# Nanobody variants against human PHLDB1

The starting design is a nanobody with no reliably predicted position on its target, human pleckstrin homology-like domain family B member 1 (PHLDB1). All structures and binding outcomes here are computed, and none comes from an experiment.

Target sequence: SKVCRGYLVKMGGKIKSWKKRWFVFDRLKRTLSYYVDKHETKLKGVIYFQAIEEVYYDHLRSAAKKRFFRFTMVTESPNPALTFCVKTHDRLYYMVAPSAEAMRIWMDVIVTGAE

Starting nanobody: EVQLVESGGGLVQPGGSLRLSCAASGFDFSLYIMSWVRQAPGKGLEWIGRIYSRGSTNYNPSLKSLVTISRDNSKNTLYLQMNSLRAEDTATYYCARDIRFIKNPKTGETTKYMDVWGQGTTVTVSS

In silico complex, binder last:
């Protein structure tokens, strides 16, 4: 798919709380953008494909990730099985999919976009 | 217990075809990206390809013409179809759960990280 749109719940940047954001994946623009809502009038951020360094399943962090548990224990994901992470050089994004179907779609598009 | 079990290996003649299966249990298979990897005797691991949860694929360019990866999420099963087999395709073949995509931002080179591996199934290509 060239474009994928939908709501995901993400951890906020400045204020560390879980926020519902409208995400727009655009393969042609090579961006993953997010807005306040589906009207796409207030852009909250942009993740460029070339900036993506890692994409992974949150609940499957290895034992080597135990040194990150204090970081993740600040605000536990409301649904760890449906949480995926996107790491750029300056930020780690946590996104919670609303369903297993959405999880499958978003993981597929984000990883193929970042390749 | 999270488990992957490969099957379908064996002796096959050059030019032949073989389909390998990987049965998954203990986790929601349909959520996960999966990979096939092989190891020829005395050699290092060689990544064959991956399949995304909805069925699209990405292959090692050197093997792309020889292999097809598919999955049946309703059966929790991953498949590797191999055609036109050659002696150099003799190897132990592993399926693996591919849990982390890592990209070097300077070179674009990717690293694969797989947390669960099967025990492997051996394919021997010999006349």
């Amino acid at each position: 798919s060239k474009v994928c749109r939908g709501y995901l719940v993400k951890m906020g940047g400045k204020i560390k709380s879980w926020k519902k954001r409208w995400f727009v994946f655009d393969r042609l623009k090579r961006t993953l953008s997010y807005y306040v809502d589906k009207h796409e009038t207030k852009l909250k951020g942009v993740i460029y494909f070339q900036a993506i360094e890692e994409v992974y399943y949150d609940h499957l962090r290895s034992a080597a990730k135990k040194r990150f548990f204090r970081f993740t224990m600040v605000t536990e994901s409301p649904n760890p099985a449906l949480t995926f992470c996107v790491k750029t050089h300056d930020r780690l994004y946590y996104m919670v999919a609303p369903s297993a179907e959405a999880m499958r779609i978003w993981m597929d598009v984000i990883v193929t976009g970042a390749e | 217990e999270v488990q992957l079990v490969e099957s379908g290996g064996g002796l096959v003649q050059p030019g032949g075809s073989l389909r390998l299966s990987c049965a998954a249990s203990g986790f929601d298979f349909s959520l996960y990206i999966m990979s096939w990897v092989r190891q020829a005797p005395g050699k290092g691991l060689e990544w064959i390809g991956r399949i995304y949860s909805r069925g699209s694929t990405n292959y090692n360019p050197s093997l792309k013409s020889l292999v097809t990866i598919s999955r049946d999420n309703s059966k929790n099963t991953l498949y590797l179809q191999m055609n036109s087999l050659r002696a150099e395709d003799t190897a132990t073949y592993y399926c693996a759960r591919d849990i982390r995509f890592i990209k070097n931002p300077k070179t674009g080179e990717t690293t694969k990280y797989m947390d669960v591996w099967g025990q492997g199934t051996t394919v021997t290509v010999s006349s």

Residues are numbered sequentially along each chain, not by an antibody scheme. Each mutant is compared with its parent, the best design up to that point.

1. F101->H puts a smaller, more polar ring in the binder's CDR3 loop, where the contacts of F101 are uncertain. The mutant ranks worse and is set aside. It has no dependable pose either, so a preference for a hydrophobic ring is only a guess.

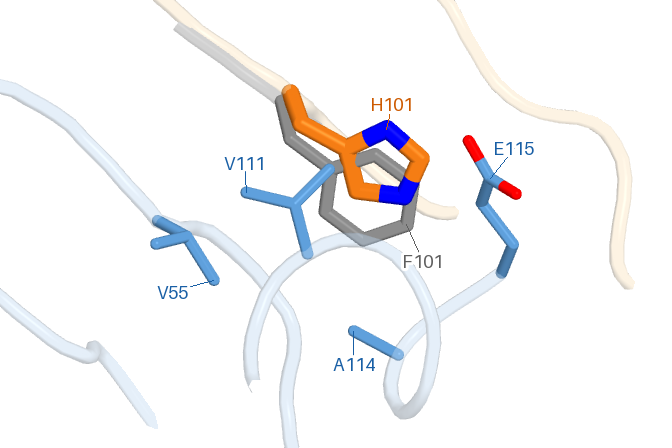
F101->H, with the old side chain gray, the new one orange and target residues V55, V111, A114 and E115 blue. Dashes in these pictures mark polar contacts in a single prediction; some don't hold up in repeat predictions, and the text doesn't count them.

2. R100->W trades a CDR3 arginine, whose partners are unknown, for a large aromatic residue. It ranks about level with the parent, which stays. W100 hydrogen-bonds to target E54 and lies against E54, Y56 and R61, but these contacts bring no clear predicted gain.

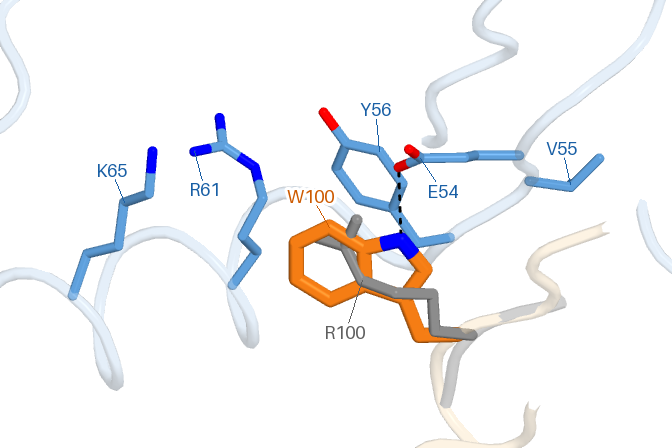
R100->W beside target E54, Y56 and R61.

3. D115->Y replaces an acidic CDR3 residue that likewise has no assignable contacts. The result scores below the parent. Its placement remains uncertain, leaving no contacts to explain the drop.

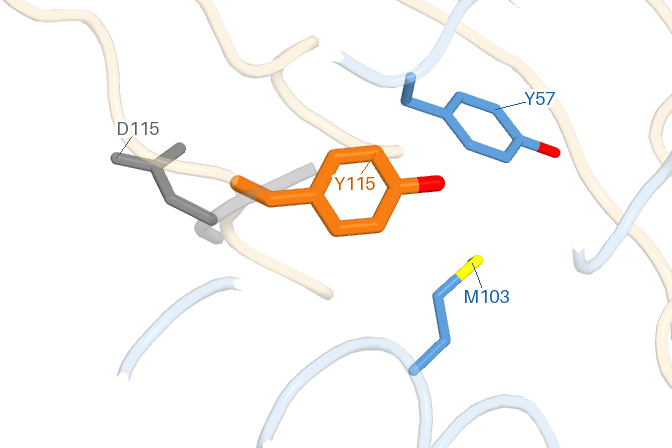
D115->Y near target Y57 and M103, with the old binder laid onto the new pose.

4. R100->K exchanges the same unplaced arginine for another positive residue. This mutant ranks better and becomes the parent. K100 forms a salt bridge with target E54 and rests against E54 and Y56. Since arginine is also positive, the advantage may lie in how the slimmer lysine fits.

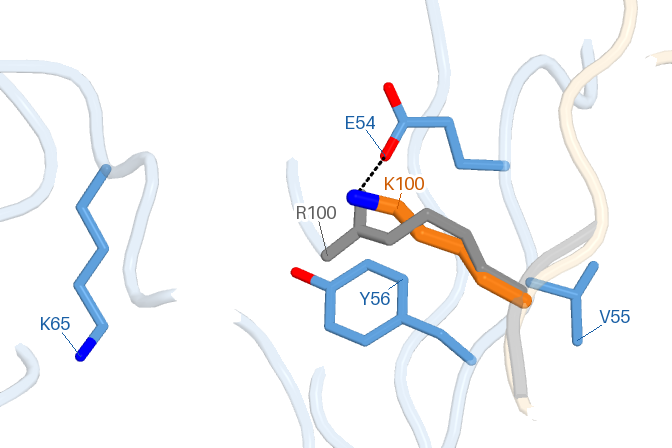
R100->K beside target E54, V55, Y56 and K65.

5. L31->E changes a CDR1 leucine that touches target M103 and hydrogen-bonds through its backbone to target Y57. The mutant is expected to be a much weaker binder, and it no longer docks convincingly. Burying a charge against the nonpolar methionine is probably costly.

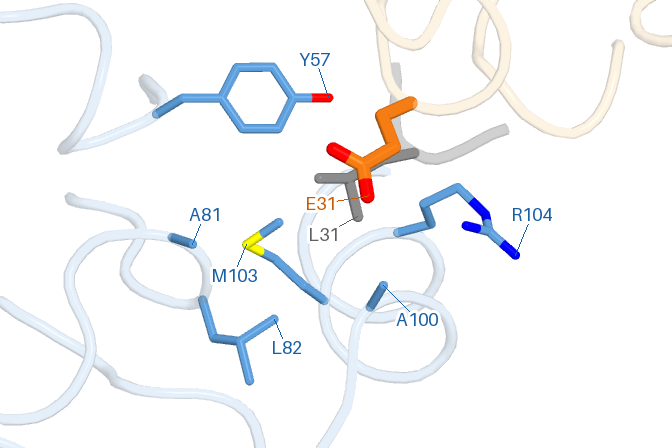
L31->E among target Y57, L82, A100 and M103.

6. R50->W replaces a CDR2 arginine that makes a salt bridge with target E115. It ranks worse, and the model cannot place it reliably. Tryptophan offers no charge to pair with the glutamate, and its bulk may also be hard to accommodate.

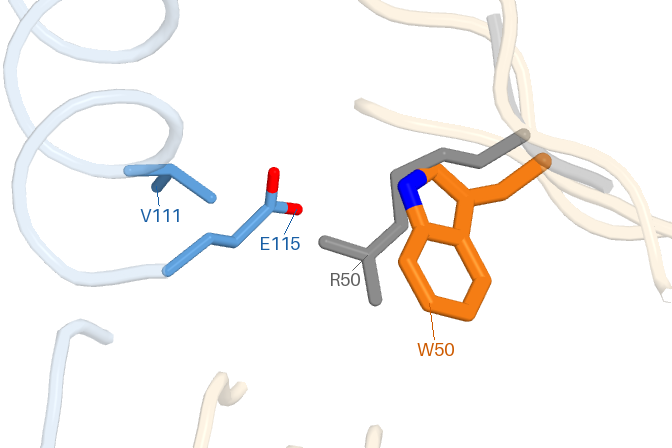
R50->W near target V111 and E115.

7. I99->K alters a CDR3 isoleucine that pairs backbone to backbone with target Y57 and leans on Y57 and L60. The mutant scores far below the parent and lacks a settled pose. Lysine has the same backbone groups, so the likely problem is a charged side chain where a hydrophobic one was packed.

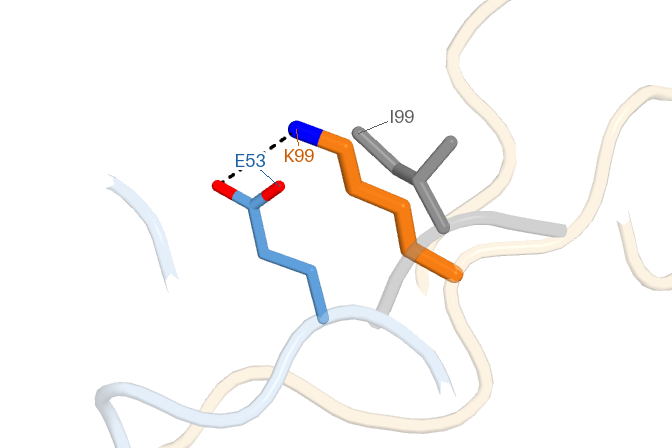
I99->K near target E53, with the old binder superimposed on the new pose.

8. R54->D reverses the charge of a CDR2 residue that touches target I105 and holds D108 through a salt bridge and a backbone hydrogen bond. Predicted binding is far weaker, with no trustworthy arrangement of the complex. Aspartate would probably repel D108, and it has little length to lay against I105.

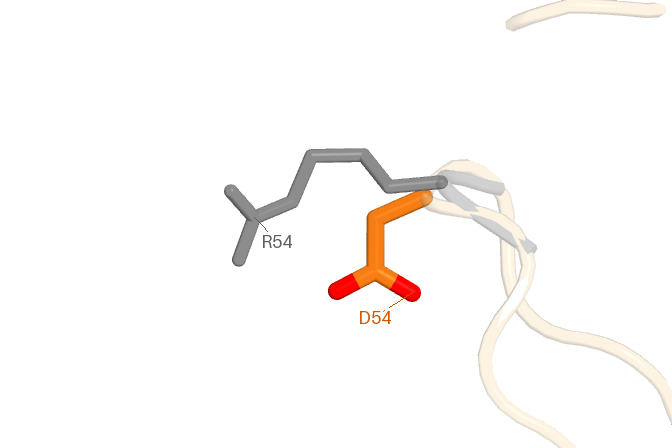
R54->D, with the old binder laid onto the new pose and no target residue close enough to draw.

9. S30->Q/S53->T replaces serines in CDR1 and CDR2. Binder S30 hydrogen-bonds to target R104, while S53 touches R104 and bonds through its backbone to target D108. The pair ranks far better, and both replacements are carried forward. Q30 rests on R104 without the former hydrogen bond. T53 packs against both R104 and D108, keeps the backbone bond and adds hydrogen bonds to each. Threonine's extra methyl may steady it against this target helix, but neither replacement is tested alone, so the credit cannot be divided.

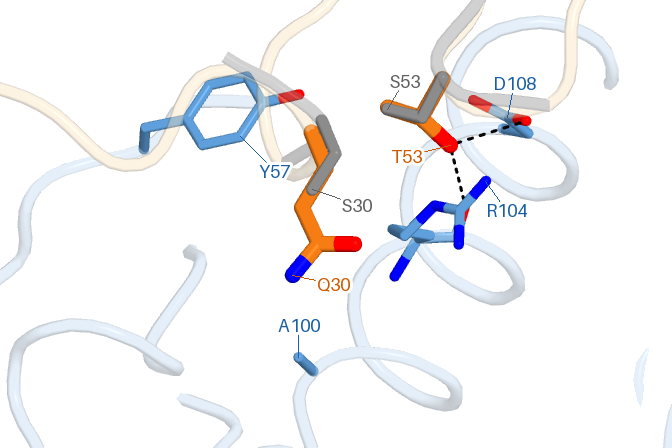
S30->Q/S53->T with target Y57, A100, R104 and D108.

10. F101->K changes a phenylalanine that, in this parent, pairs with the backbone of target V55 and contacts V55, V111, A114 and E115. The mutant ranks far worse and loses its well-defined pose. Together with the histidine result, this suggests that the largely nonpolar patch favors a hydrophobic side chain.

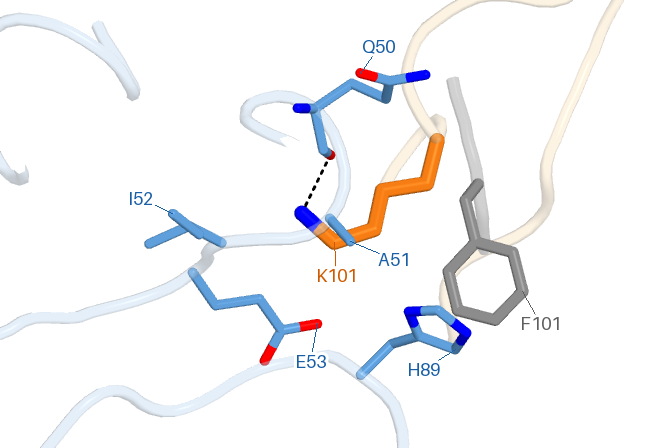
F101->K near target Q50, I52, E53 and H89, with the old binder overlaid on the new pose.

11. K112->W replaces a CDR3 lysine that has no consistent contact with the target. The mutant is expected to be a much stronger binder and takes over as parent. W112 settles against target V111, which binder I33 and F101 cease to touch, and binder P105 now meets target E53. The broad indole ring may cover the hydrophobic valine more effectively, though the neighboring shifts could also contribute.

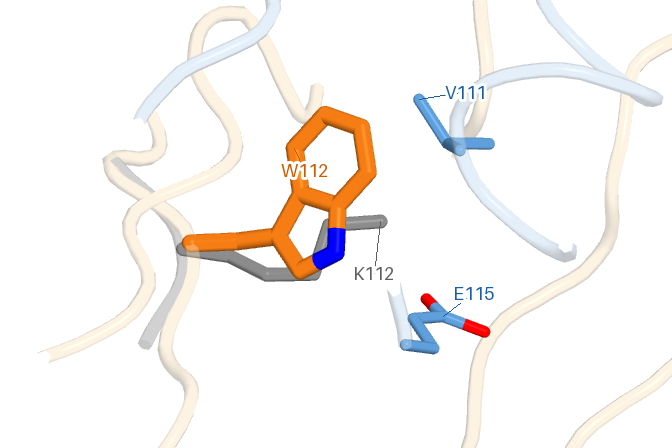
K112->W beside target V111 and E115.

12. Y52->R/K100->Y alters CDR2 and CDR3 together. Binder Y52 lies across target D108, V111, T112 and E115 and hydrogen-bonds to E115, while K100 pairs with target E54 and touches Y56. This combination scores far below the parent. R52 makes a salt bridge with E115 but loses the tyrosine's packing. Y100 hydrogen-bonds to E54 and contacts target E54, Y56, L60 and K65. Among other shifts, binder T53 loses its hydrogen bonds to D108. The missing ring at 52, the missing charge at 100, or both could be responsible.

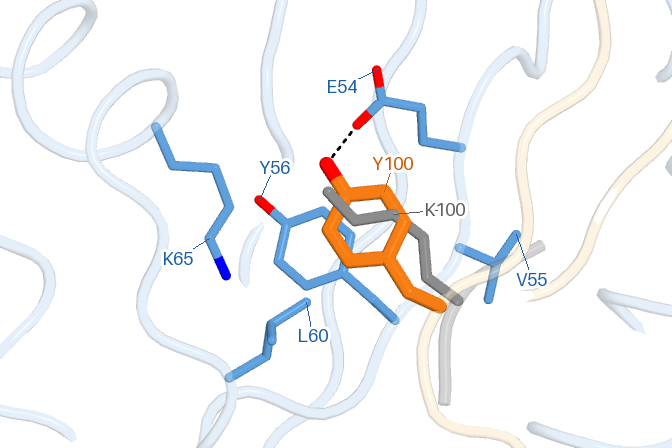
The K100->Y replacement with target E54, Y56, L60 and K65.

13. I33->G removes the side chain of a CDR1 residue whose backbone hydrogen-bonds to target Y57. The mutant ranks far worse. G33 only grazes Y57, and binder L31 trades its contacts with target L82 and M103 for R104. Glycine may leave the loop too flexible to hold the leucine in place.

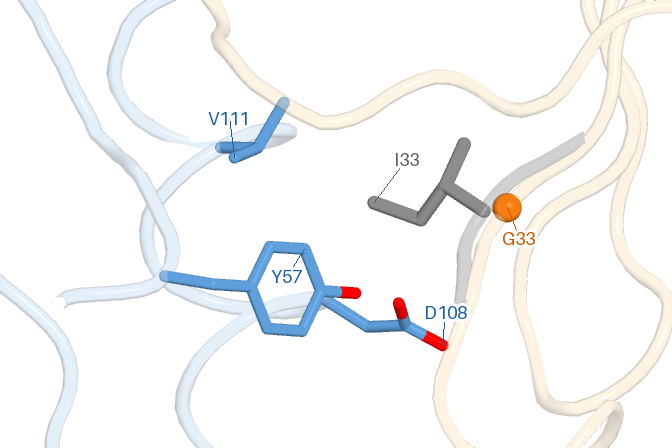
I33->G near target Y57, D108 and V111.

14. I33->V shortens the same isoleucine, backbone-bonded to target Y57, by one carbon. The ranking is essentially unchanged, so the parent is kept. V33 also makes only faint contact with Y57, which suggests that the lost bond does not by itself explain the glycine result. Binder L31 leaves target L82 but stays on M103, so a branched side chain at 33 may be enough to support the loop.

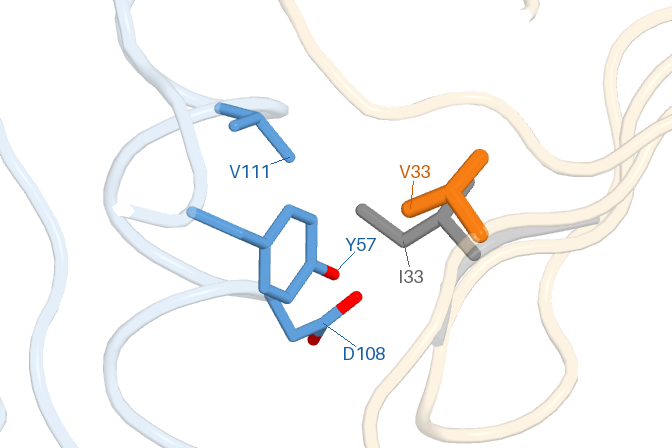
I33->V near target Y57, D108 and V111.

The best design overall is mutant 11, which carries S30->Q/S53->T/R100->K/K112->W. It ranks far above the start and has a confidently predicted interface.

Final sequence: EVQLVESGGGLVQPGGSLRLSCAASGFDFQLYIMSWVRQAPGKGLEWIGRIYTRGSTNYNPSLKSLVTISRDNSKNTLYLQMNSLRAEDTATYYCARDIKFIKNPKTGETTWYMDVWGQGTTVTVSS

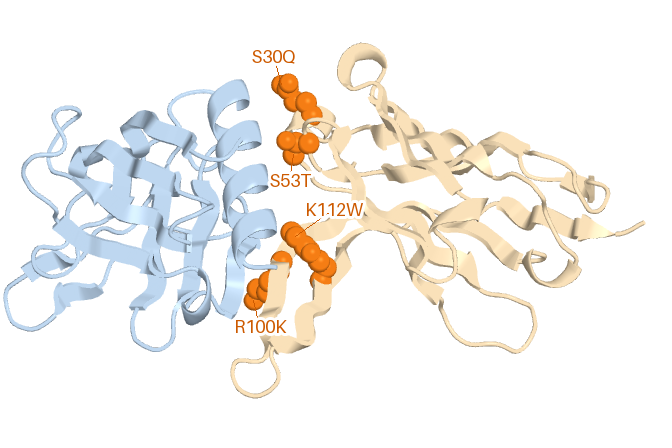
The final complex, with the target pale blue, the binder pale orange and the side chains that differ from the start as orange spheres.

The predictions favor a binder that engages both the target strand from E53 to Y57 and the helix around R104 to A114. Along the strand, binder I99, F101 and K103 pair backbone to backbone with target Y57, V55 and E53. Positions 99 and 101 do best with hydrophobic side chains, and lysine is the preferred residue among those tried at 100, opposite target E54.

Along the helix, the models favor leucine at binder 31 against target M103, tryptophan at 112 against V111, and arginines at 54 and 50, where the acidic D108 and nearby E115 offer partners. Binder Q30 and T53 are supported as a pair. Y52 packs broadly in the best design, although its contribution is never isolated, and position 33 accepts isoleucine or valine.

The predictions argue against placing a charge at binder 31, 99 or 101, an acid at 54, tryptophan at 50, tyrosine at 115 or glycine at 33.